Side-chain replacements in a nanobody against a RidA family protein

The nanobody covers a mostly helical surface of a RidA family protein from Sphingomonadales. Small hydrophobic side chains lie there among polar and charged ones, with short stretches of loop at the edges. Every structure here is a prediction, and every statement about binding is inferred from those structures rather than measured.

Target sequence: MAALVGALGLSAGAWAGPVEYYPTGAPPSARPFSEAVRVDDILYLSGEIGTTESGALASGGLPGEARQVMENIGAKLRKRGLGFDDVFKCTVMLADITRWAEFNAVYINYFKPGRLPARSAFGANGLALGAAVELECSAKFPD

Starting nanobody sequence: QVQLQESGGGLVQPGGSLRLSCAASGTNIKLSIMGWYRQAPGKERELVASIGTNGNTFYAESVEGRFTISRDNVKNTLYLQMNSLKPEDTAMYYCRDLIRGSWGQGTQVTVSS

This is the structural model for those sequences.
């Protein structure tokens, strides 16, 4: 079937193509996961931590890392023609759940009132690189 | 250099009100996420309210409905209106620019028993 051509641009509300995998740009031996995966109209992003372009965690503690997490997610969404208005679900992982208020203070600024995603939040006993927060979000492509 | 100066603390009776102010220089508070933290004796510093660039606010559950954060972008000043004060609200209150990480020196609020 010529689904390869149809998968690239034939989506006027009848999208039925294969699952699309968007690479991280790093070798699989370094990062054994996709940056994002599209299934039908849904984009599933991998979890993001607050790393800068240098690969180091952003300074400024939890608020600084949270800002960087949101910026990293925003960048990944824009690569697919999406924005935070398209996000409908997020999962928050905190190294210290008692500080979720500080995360919320940053997070809420990226969404419109009345368009907050569904969300879970919980504490973890550790995150990659010793991060204070990791955020995983999913978005829907508009019809 | 961001400088944040709190004022308006003091002694108040339970049920009373206070309005805290935070005068900012070296930053435009409209373009940042600004917050009020408090530290009660023997406790860690905690966020009680914040206001972001788009005007969205967040409140700790313990103060929601009693405290109101606001800002005056012309005066570059952040406010915290504290109503229905309780002894549990006794703390040093700090203003913070969450993006730049800057802190004020704090203002004491004491709710008499």
């Amino acid at each position: 079937m010529a689904a390869l051509v149809g998968a690239l641009g034939l989506s006027a509300g009848a999208w039925a193509g294969p699952v699309e995998y968007y690479p991280t740009g790093a070798p699989p031996s370094a990062r054994p996961f996709s940056e994002a995966v599209r299934v039908d109209d849904i984009l599933y992003l991998s979890g993001e931590i607050g790393t800068t372009e240098s690969g180091a965690l952003a300074s400024g503690g939890l608020p600084g890392e949270a800002r960087q997490v949101m910026e990293n997610i925003g960048a990944k969404l824009r690569k697919r023609g999406l924005g935070f208005d398209d996000v409908f679900k997020c999962t928050v992982m905190l190294a210290d759940i008692t500080r979720w208020a500080e995360f919320n203070a940053v997070y809420i600024n990226y969404f419109k009132p009345g368009r907050l995603p569904a969300r879970s939040a919980f504490g973890a006993n550790g995150l990659a690189l010793g991060a204070a927060v990791e955020l995983e979000c999913s978005a829907k492509f508009p019809d | 250099q961001v400088q944040l100066q709190e004022s308006g603390g003091g002694l108040v009776q339970p049920g009373g009100s206070l309005r805290l102010s935070c005068a900012a220089s070296g930053t435009n508070i409209k373009l940042s996420i600004m917050g009020w933290y408090r530290q009660a004796p023997g406790k860690e510093r905690e966020l009680v309210a914040s206001i972001g660039t788009n005007g969205n606010t967040f409140y700790a559950e313990s103060v929601e409905g009693r405290f109101t954060i606001s800002r005056d972008n012309v005066k570059n000043t952040l406010y915290l209106q504290m109503n229905s004060l309780k002894p549990e609200d006794t703390a040093m209150y700090y203003c913070r620019d969450l993006i730049r990480g800057s802190w004020g020196q704090g203002t004491q609020v004491t709710v008499s028993s």

Numbering runs sequentially along each chain and follows no antibody scheme. At the start, the binder's framework residues Y37 and L47 meet target E102, which also forms a salt bridge with R96 of CDR3. CDR1 and CDR2 lie along the target helix from A101 to N109, while CDR3 reaches P63 and R67. Replacements are always in the binder, and each round is compared with the baseline, the best design so far.

1. N54A/T57I/F58L alters CDR2, where N54 rests on target N109 and hydrogen-bonds to its backbone, T57 grazes I108, and F58 lies against A101 and N104. Predicted affinity is about the same, and the baseline stands. A54 and I57 make no lasting contact, while L58 meets target N104 and I108. Losses and gains may cancel.

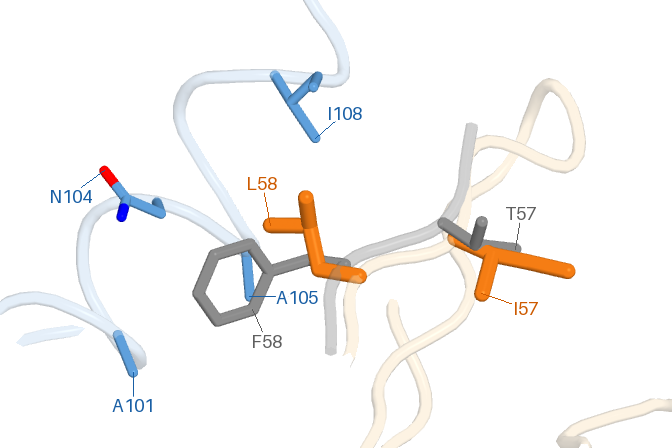
F58L and T57I beside target A101, N104, A105 and I108, with old side chains in gray, new ones in orange and target residues in blue. The close-ups each come from a single predicted structure, whose polar contacts are dashed; only those that persist from model to model count as bonds in the text.

2. N54T alone replaces the asparagine that bonds to the backbone of target N109. The variant is expected to be a much weaker binder, and no reliable pose emerges. Since alanine was tolerated here alongside other changes, the lost hydrogen bond may not be the whole cause; the branched threonine may suit this turn poorly.

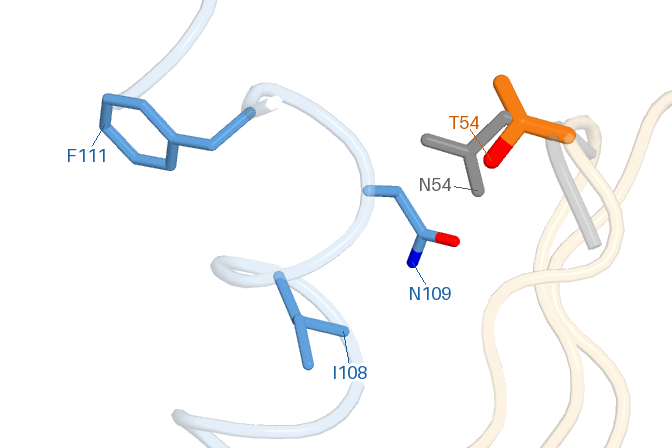
N54T near target I108, N109 and F111.

3. S32T/I33V/F58L changes S32, which has no stable target contact, I33, which leans on target V106 and N109, and F58, on A101 and N104. Predicted affinity rises, and all three replacements enter the baseline. T32 remains free of steady contacts, V33 settles on A105, and L58 meets N104 and I108. The backbone of binder T53 gains a hydrogen bond to N109, while N56 loses its bond to the F111 backbone. Smaller side chains may seat the helix better, though no single replacement can be credited.

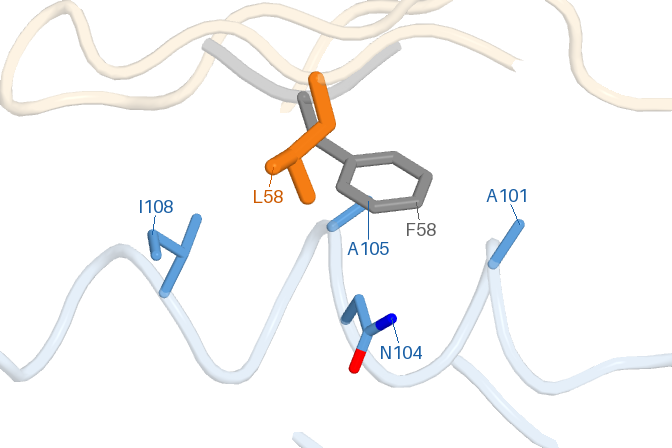
F58L with target A101, N104, A105 and I108.

4. S50W puts tryptophan in place of a serine that only brushes target A105. This is predicted to destabilize the complex severely. The variant has no dependable pose, probably because the indole ring cannot fit so near the helix.

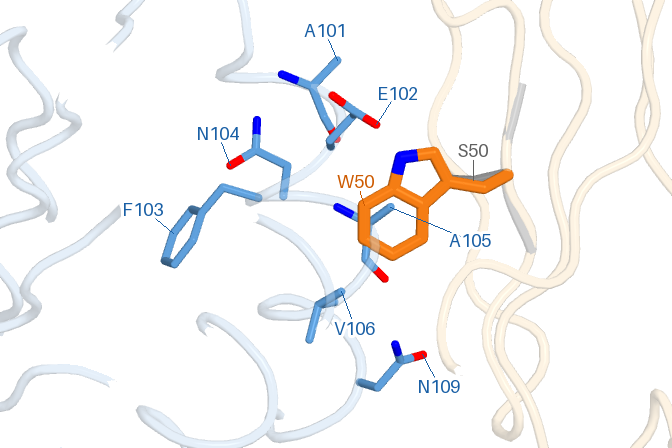
S50W overlaid on the baseline pose, beside target E102, A105 and V106.

5. I99P replaces the CDR3 isoleucine lying against target R67. The result is expected to be a stronger binder and becomes the baseline. P99 keeps the R67 contact, binder R96 gains a hydrogen bond to the G60 backbone, and V33 reaches V106. The T53 bond to N109 and the packing of N56 on I108 are lost. Proline restricts the backbone and may hold CDR3 in a favorable shape.

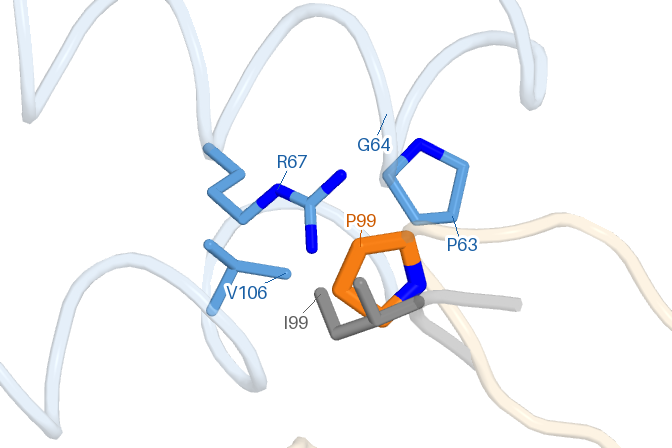
I99P near target P63, G64 and R67.

6. V33W/S50I/R96L changes V33, on target A105 and V106, S50, at the edge of A105, and R96, which pairs with E102 and bonds to the G60 backbone. Predicted affinity falls sharply, and the binder cannot be placed with confidence. Crowding at the helix and loss of the arginine's polar interactions are both plausible causes.

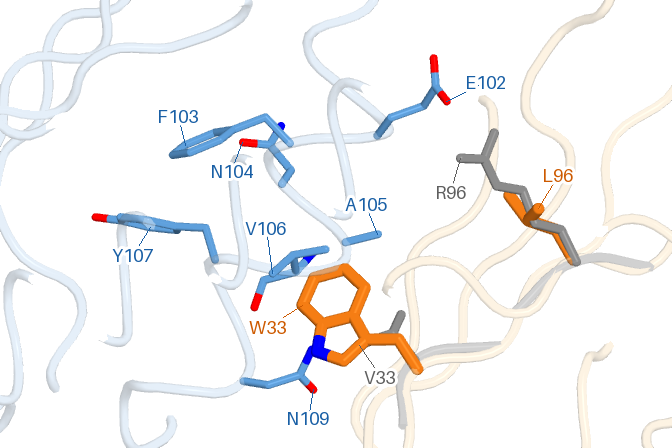
V33W and R96L overlaid on the baseline pose, with target E102, A105, V106 and N109.

7. T53H/L58T/L98I involves T53, in slight contact with target N109, L58, on N104 and I108, and L98, on P63. A much weaker binder is expected. H53 packs against N109, T58 keeps only I108, and I98 stays on P63. Binder R96 loses its G60 bond, although G52 gains a backbone bond to N109 and N56 regains I108 and the F111 backbone. These additions evidently do not compensate, and the contacts do not single out a cause.

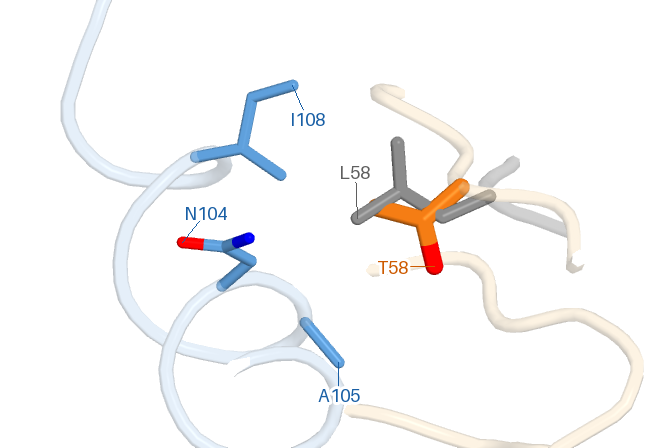
L58T beside target N104, A105 and I108.

8. V33A/N56W/R96W replaces V33, on target A105 and V106, N56, which skims I108, N109 and P113, and R96, the partner of G60 and E102. The set is predicted to destabilize the complex greatly, leaving no trustworthy pose. Alanine offers less packing surface and tryptophan cannot reproduce a salt bridge, but the effects are not separable.

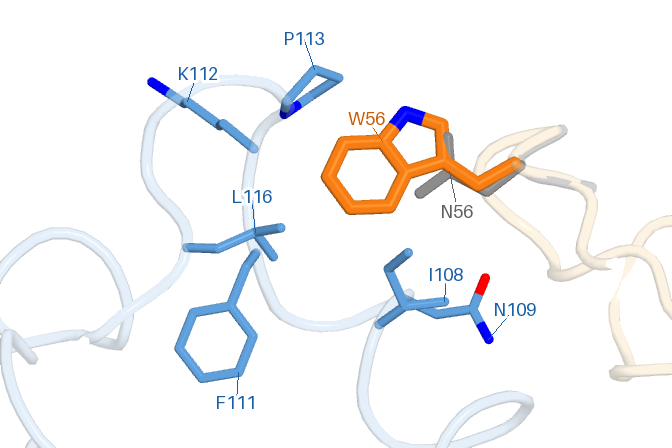
N56W overlaid on the baseline pose, near target I108, N109 and P113.

9. N54T/N56M/L98I alters N54, resting on target N109, N56, loosely beside I108, N109 and P113, and L98, on P63. Predicted affinity falls a long way. M56 packs on I108 and P113 and I98 retains P63, but T54 hardly reaches N109. Binder V33 loses V106, L47 loses E102, and R96 loses its G60 bond. N54T is a likely contributor, given its result alone in round 2.

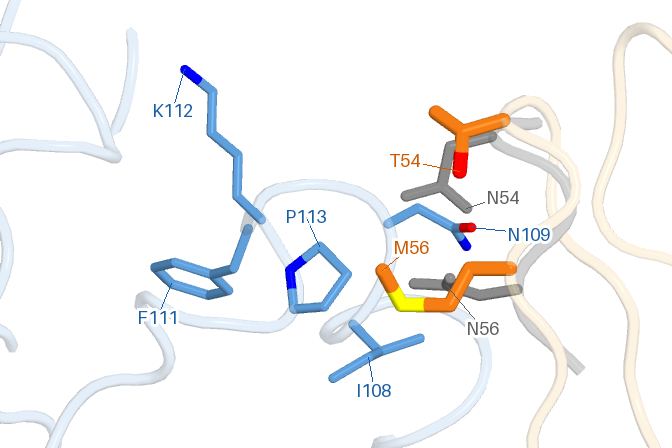
N56M and N54T with target I108, N109 and P113.

10. V33W by itself enlarges the valine that sits on target A105 and V106. The variant is expected to be a far weaker binder and has no credible pose. The space against the helix is probably too shallow for tryptophan, which could be enough to explain round 6.

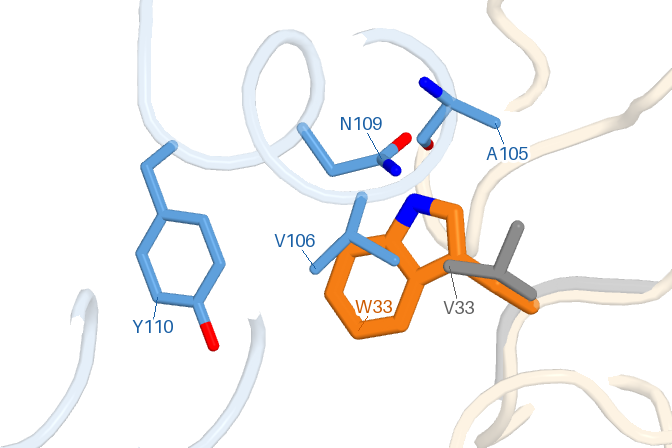
V33W overlaid on the baseline pose, beside target A105, V106 and N109.

11. T53I/R96K/G101Q changes T53, which grazes target N109, R96, bonded to G60 and E102, and binder G101, just touching G60. Predicted affinity drops steeply. I53 remains marginal, Q101 only brushes S59 and G60, K96 holds no steady contact, and V33 loses V106. Lysine keeps the charge but lacks arginine's reach and spread of hydrogen-bond donors, which may matter, although the other replacements could share the blame.

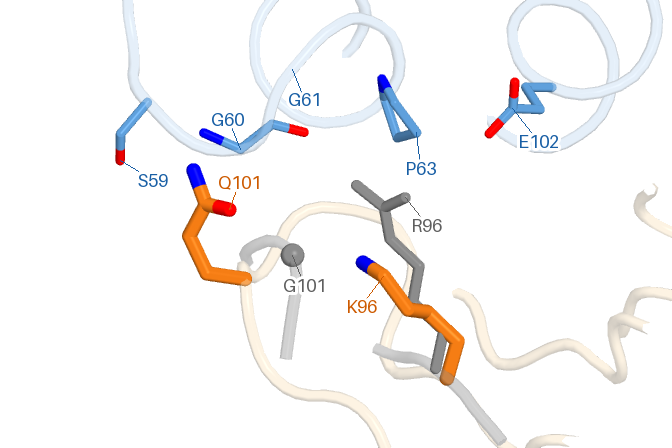
R96K and G101Q near target S59, G60, P63 and E102.

12. N56V replaces the asparagine that lightly touches target I108, N109 and P113. It is predicted to stabilize the complex and is carried into the baseline. V56 packs on I108, and the T53 backbone recovers its bond to N109, while V33 gives up V106. A compact hydrophobic side chain probably matches the target's isoleucine better than a polar amide does.

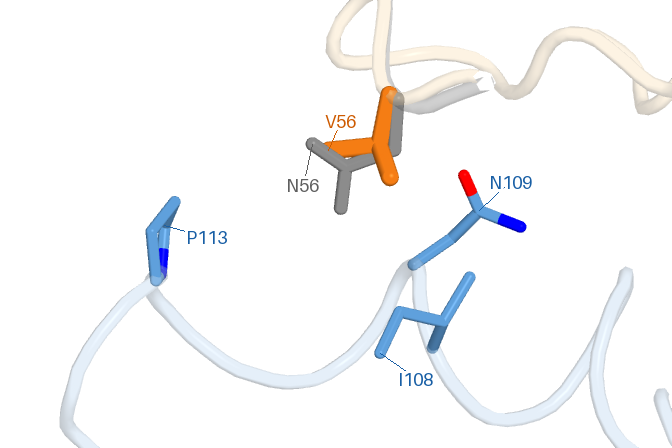
N56V beside target I108, N109 and P113.

13. R96Y/L98M/P99Y rewrites much of CDR3. In the current baseline, R96 bonds to the G60 backbone and lies on target P63, with no E102 salt bridge evident; L98 also meets P63, and P99 meets R67. A far weaker binder is expected, and no pose is well supported. Removing the arginine and proline together may undo both the loop's anchoring and its shape.

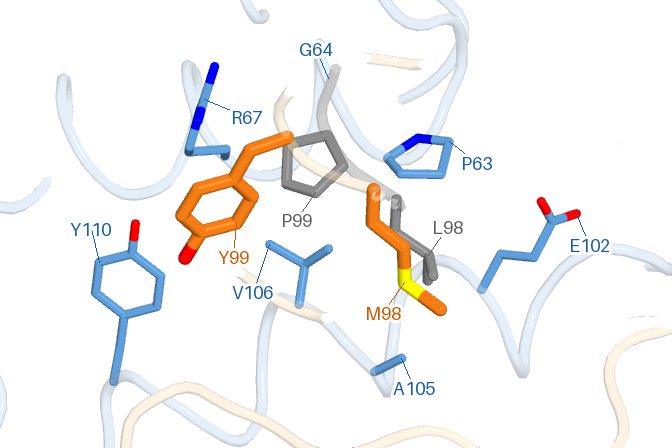
P99Y and L98M overlaid on the baseline pose, with target P63, G64 and R67.

14. G101Y adds an aromatic side chain where the binder's glycine only just reaches target G60. Predicted affinity falls markedly. Y101 does pack on G60, so the contacts do not explain the decline. CDR3 may need glycine's backbone freedom or small size here.

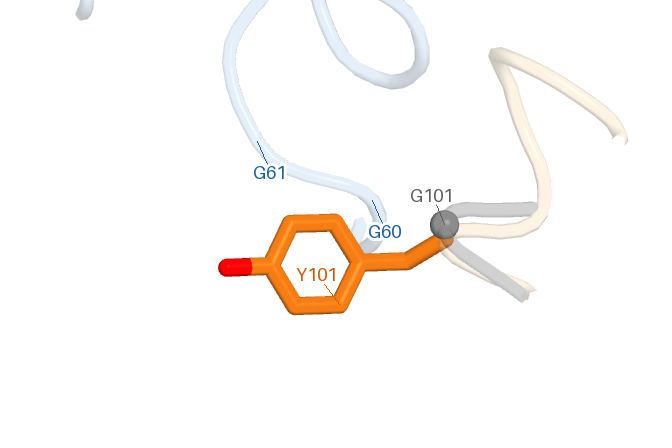
G101Y next to target G60 and G61.

15. L58M exchanges the leucine now resting on target N104 for methionine. Predicted affinity is essentially unchanged, and the baseline keeps leucine. M58 touches N104 and I108, suggesting that either medium-sized hydrophobic side chain serves.

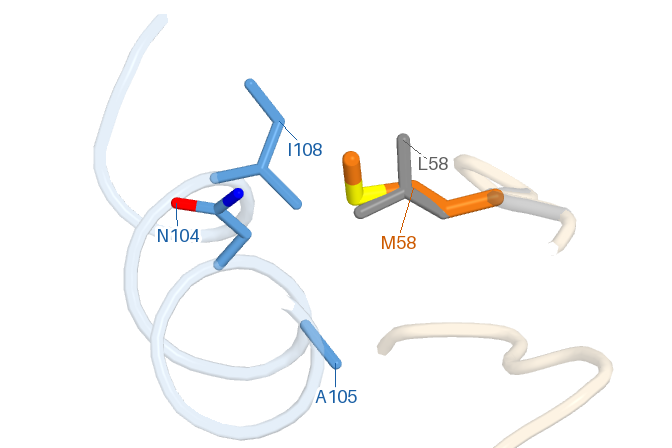
L58M with target N104, A105 and I108.

16. P99T substitutes threonine for the proline against target R67. This is predicted to destabilize the complex heavily, and the pose becomes uncertain. Isoleucine supported a pose here and proline improved on it, so the position may favor a nonpolar surface as well as a restrained backbone.

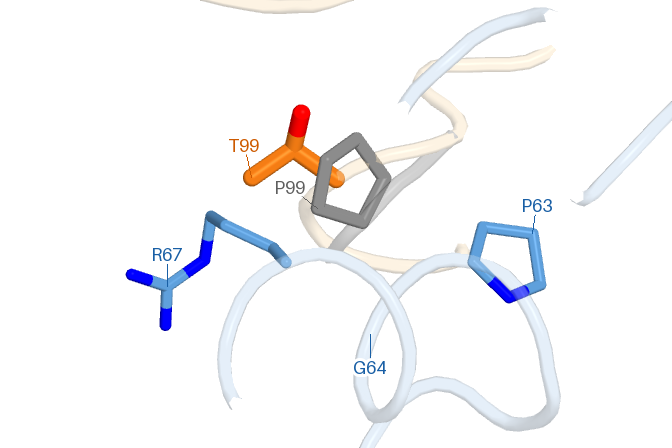
P99T near target P63, G64 and R67.

17. G52S adds a small side chain to a CDR2 glycine that skims target N109. The variant is expected to be a much weaker binder. S52 packs on N109, so the contacts alone give no explanation. Even serine may disturb the close approach of the neighboring T53 backbone.

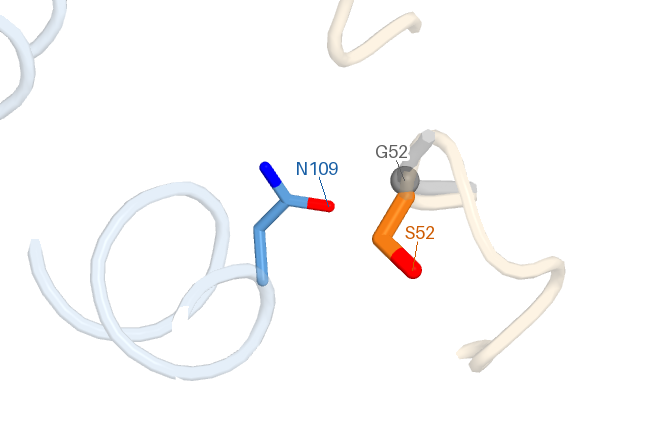
G52S beside target N109.

18. G52R/L58F/L98S changes G52, close to target N109, L58, on N104, and L98, on P63. Predicted affinity falls drastically, with no convincing pose. Arginine occupies a position where serine already fared badly, and S98 removes hydrophobic surface facing P63. Phenylalanine at 58 was compatible with the starting pose and seems the least likely cause.

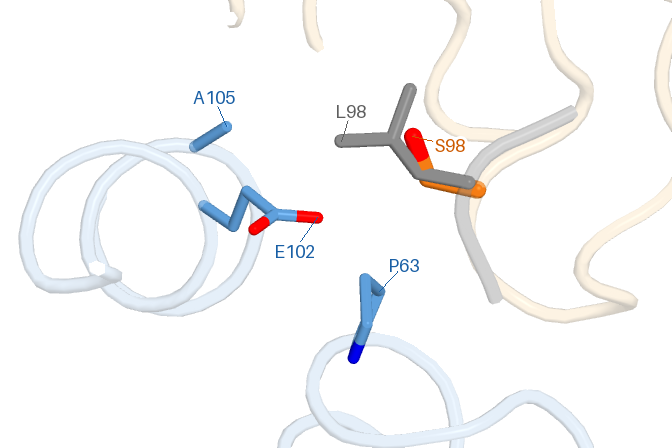
L98S overlaid on the baseline pose, with target P63, E102 and A105.

The best design overall is the baseline from round 12, carrying S32T/I33V/N56V/F58L/I99P. It is expected to be a far stronger binder than the starting nanobody, and its interface is modelled with confidence.

Final nanobody sequence: QVQLQESGGGLVQPGGSLRLSCAASGTNIKLTVMGWYRQAPGKERELVASIGTNGVTLYAESVEGRFTISRDNVKNTLYLQMNSLKPEDTAMYYCRDLPRGSWGQGTQVTVSS

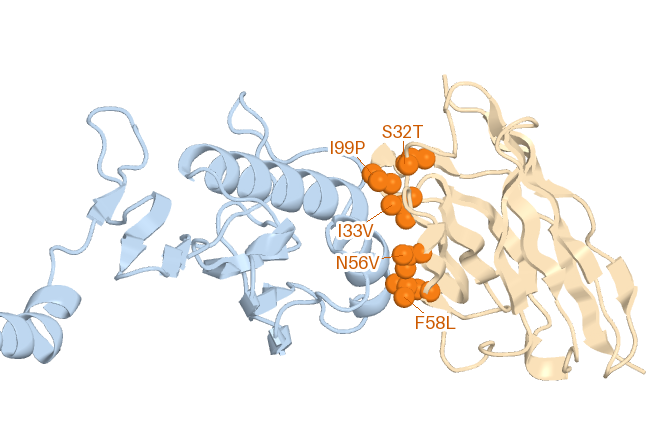
The whole final complex, with the target in pale blue, the binder in pale orange and side chains that differ from the start as orange spheres.

Along the target helix, the predictions favor small to medium hydrophobic side chains in the binder: valine at 33 against A105, valine at 56 against I108, and leucine or methionine at 58 against N104. Target N109 is met by the T53 backbone, beside a glycine at 52. Framework Y37 hydrogen-bonds to E102 and L47 covers A101 and E102, though neither binder position is varied.

In CDR3, the predictions favor proline at 99 against target R67 and glycine at 101. They also support keeping arginine at 96 for the G60 backbone and leucine at 98 for P63, although these two are only ever replaced in combination with other residues. They disfavor tryptophan at 33 or 50, threonine at 54 or 99, serine at 52 and tyrosine at 101. On this surface, a compact fit appears to count for more than added bulk or extra contacts.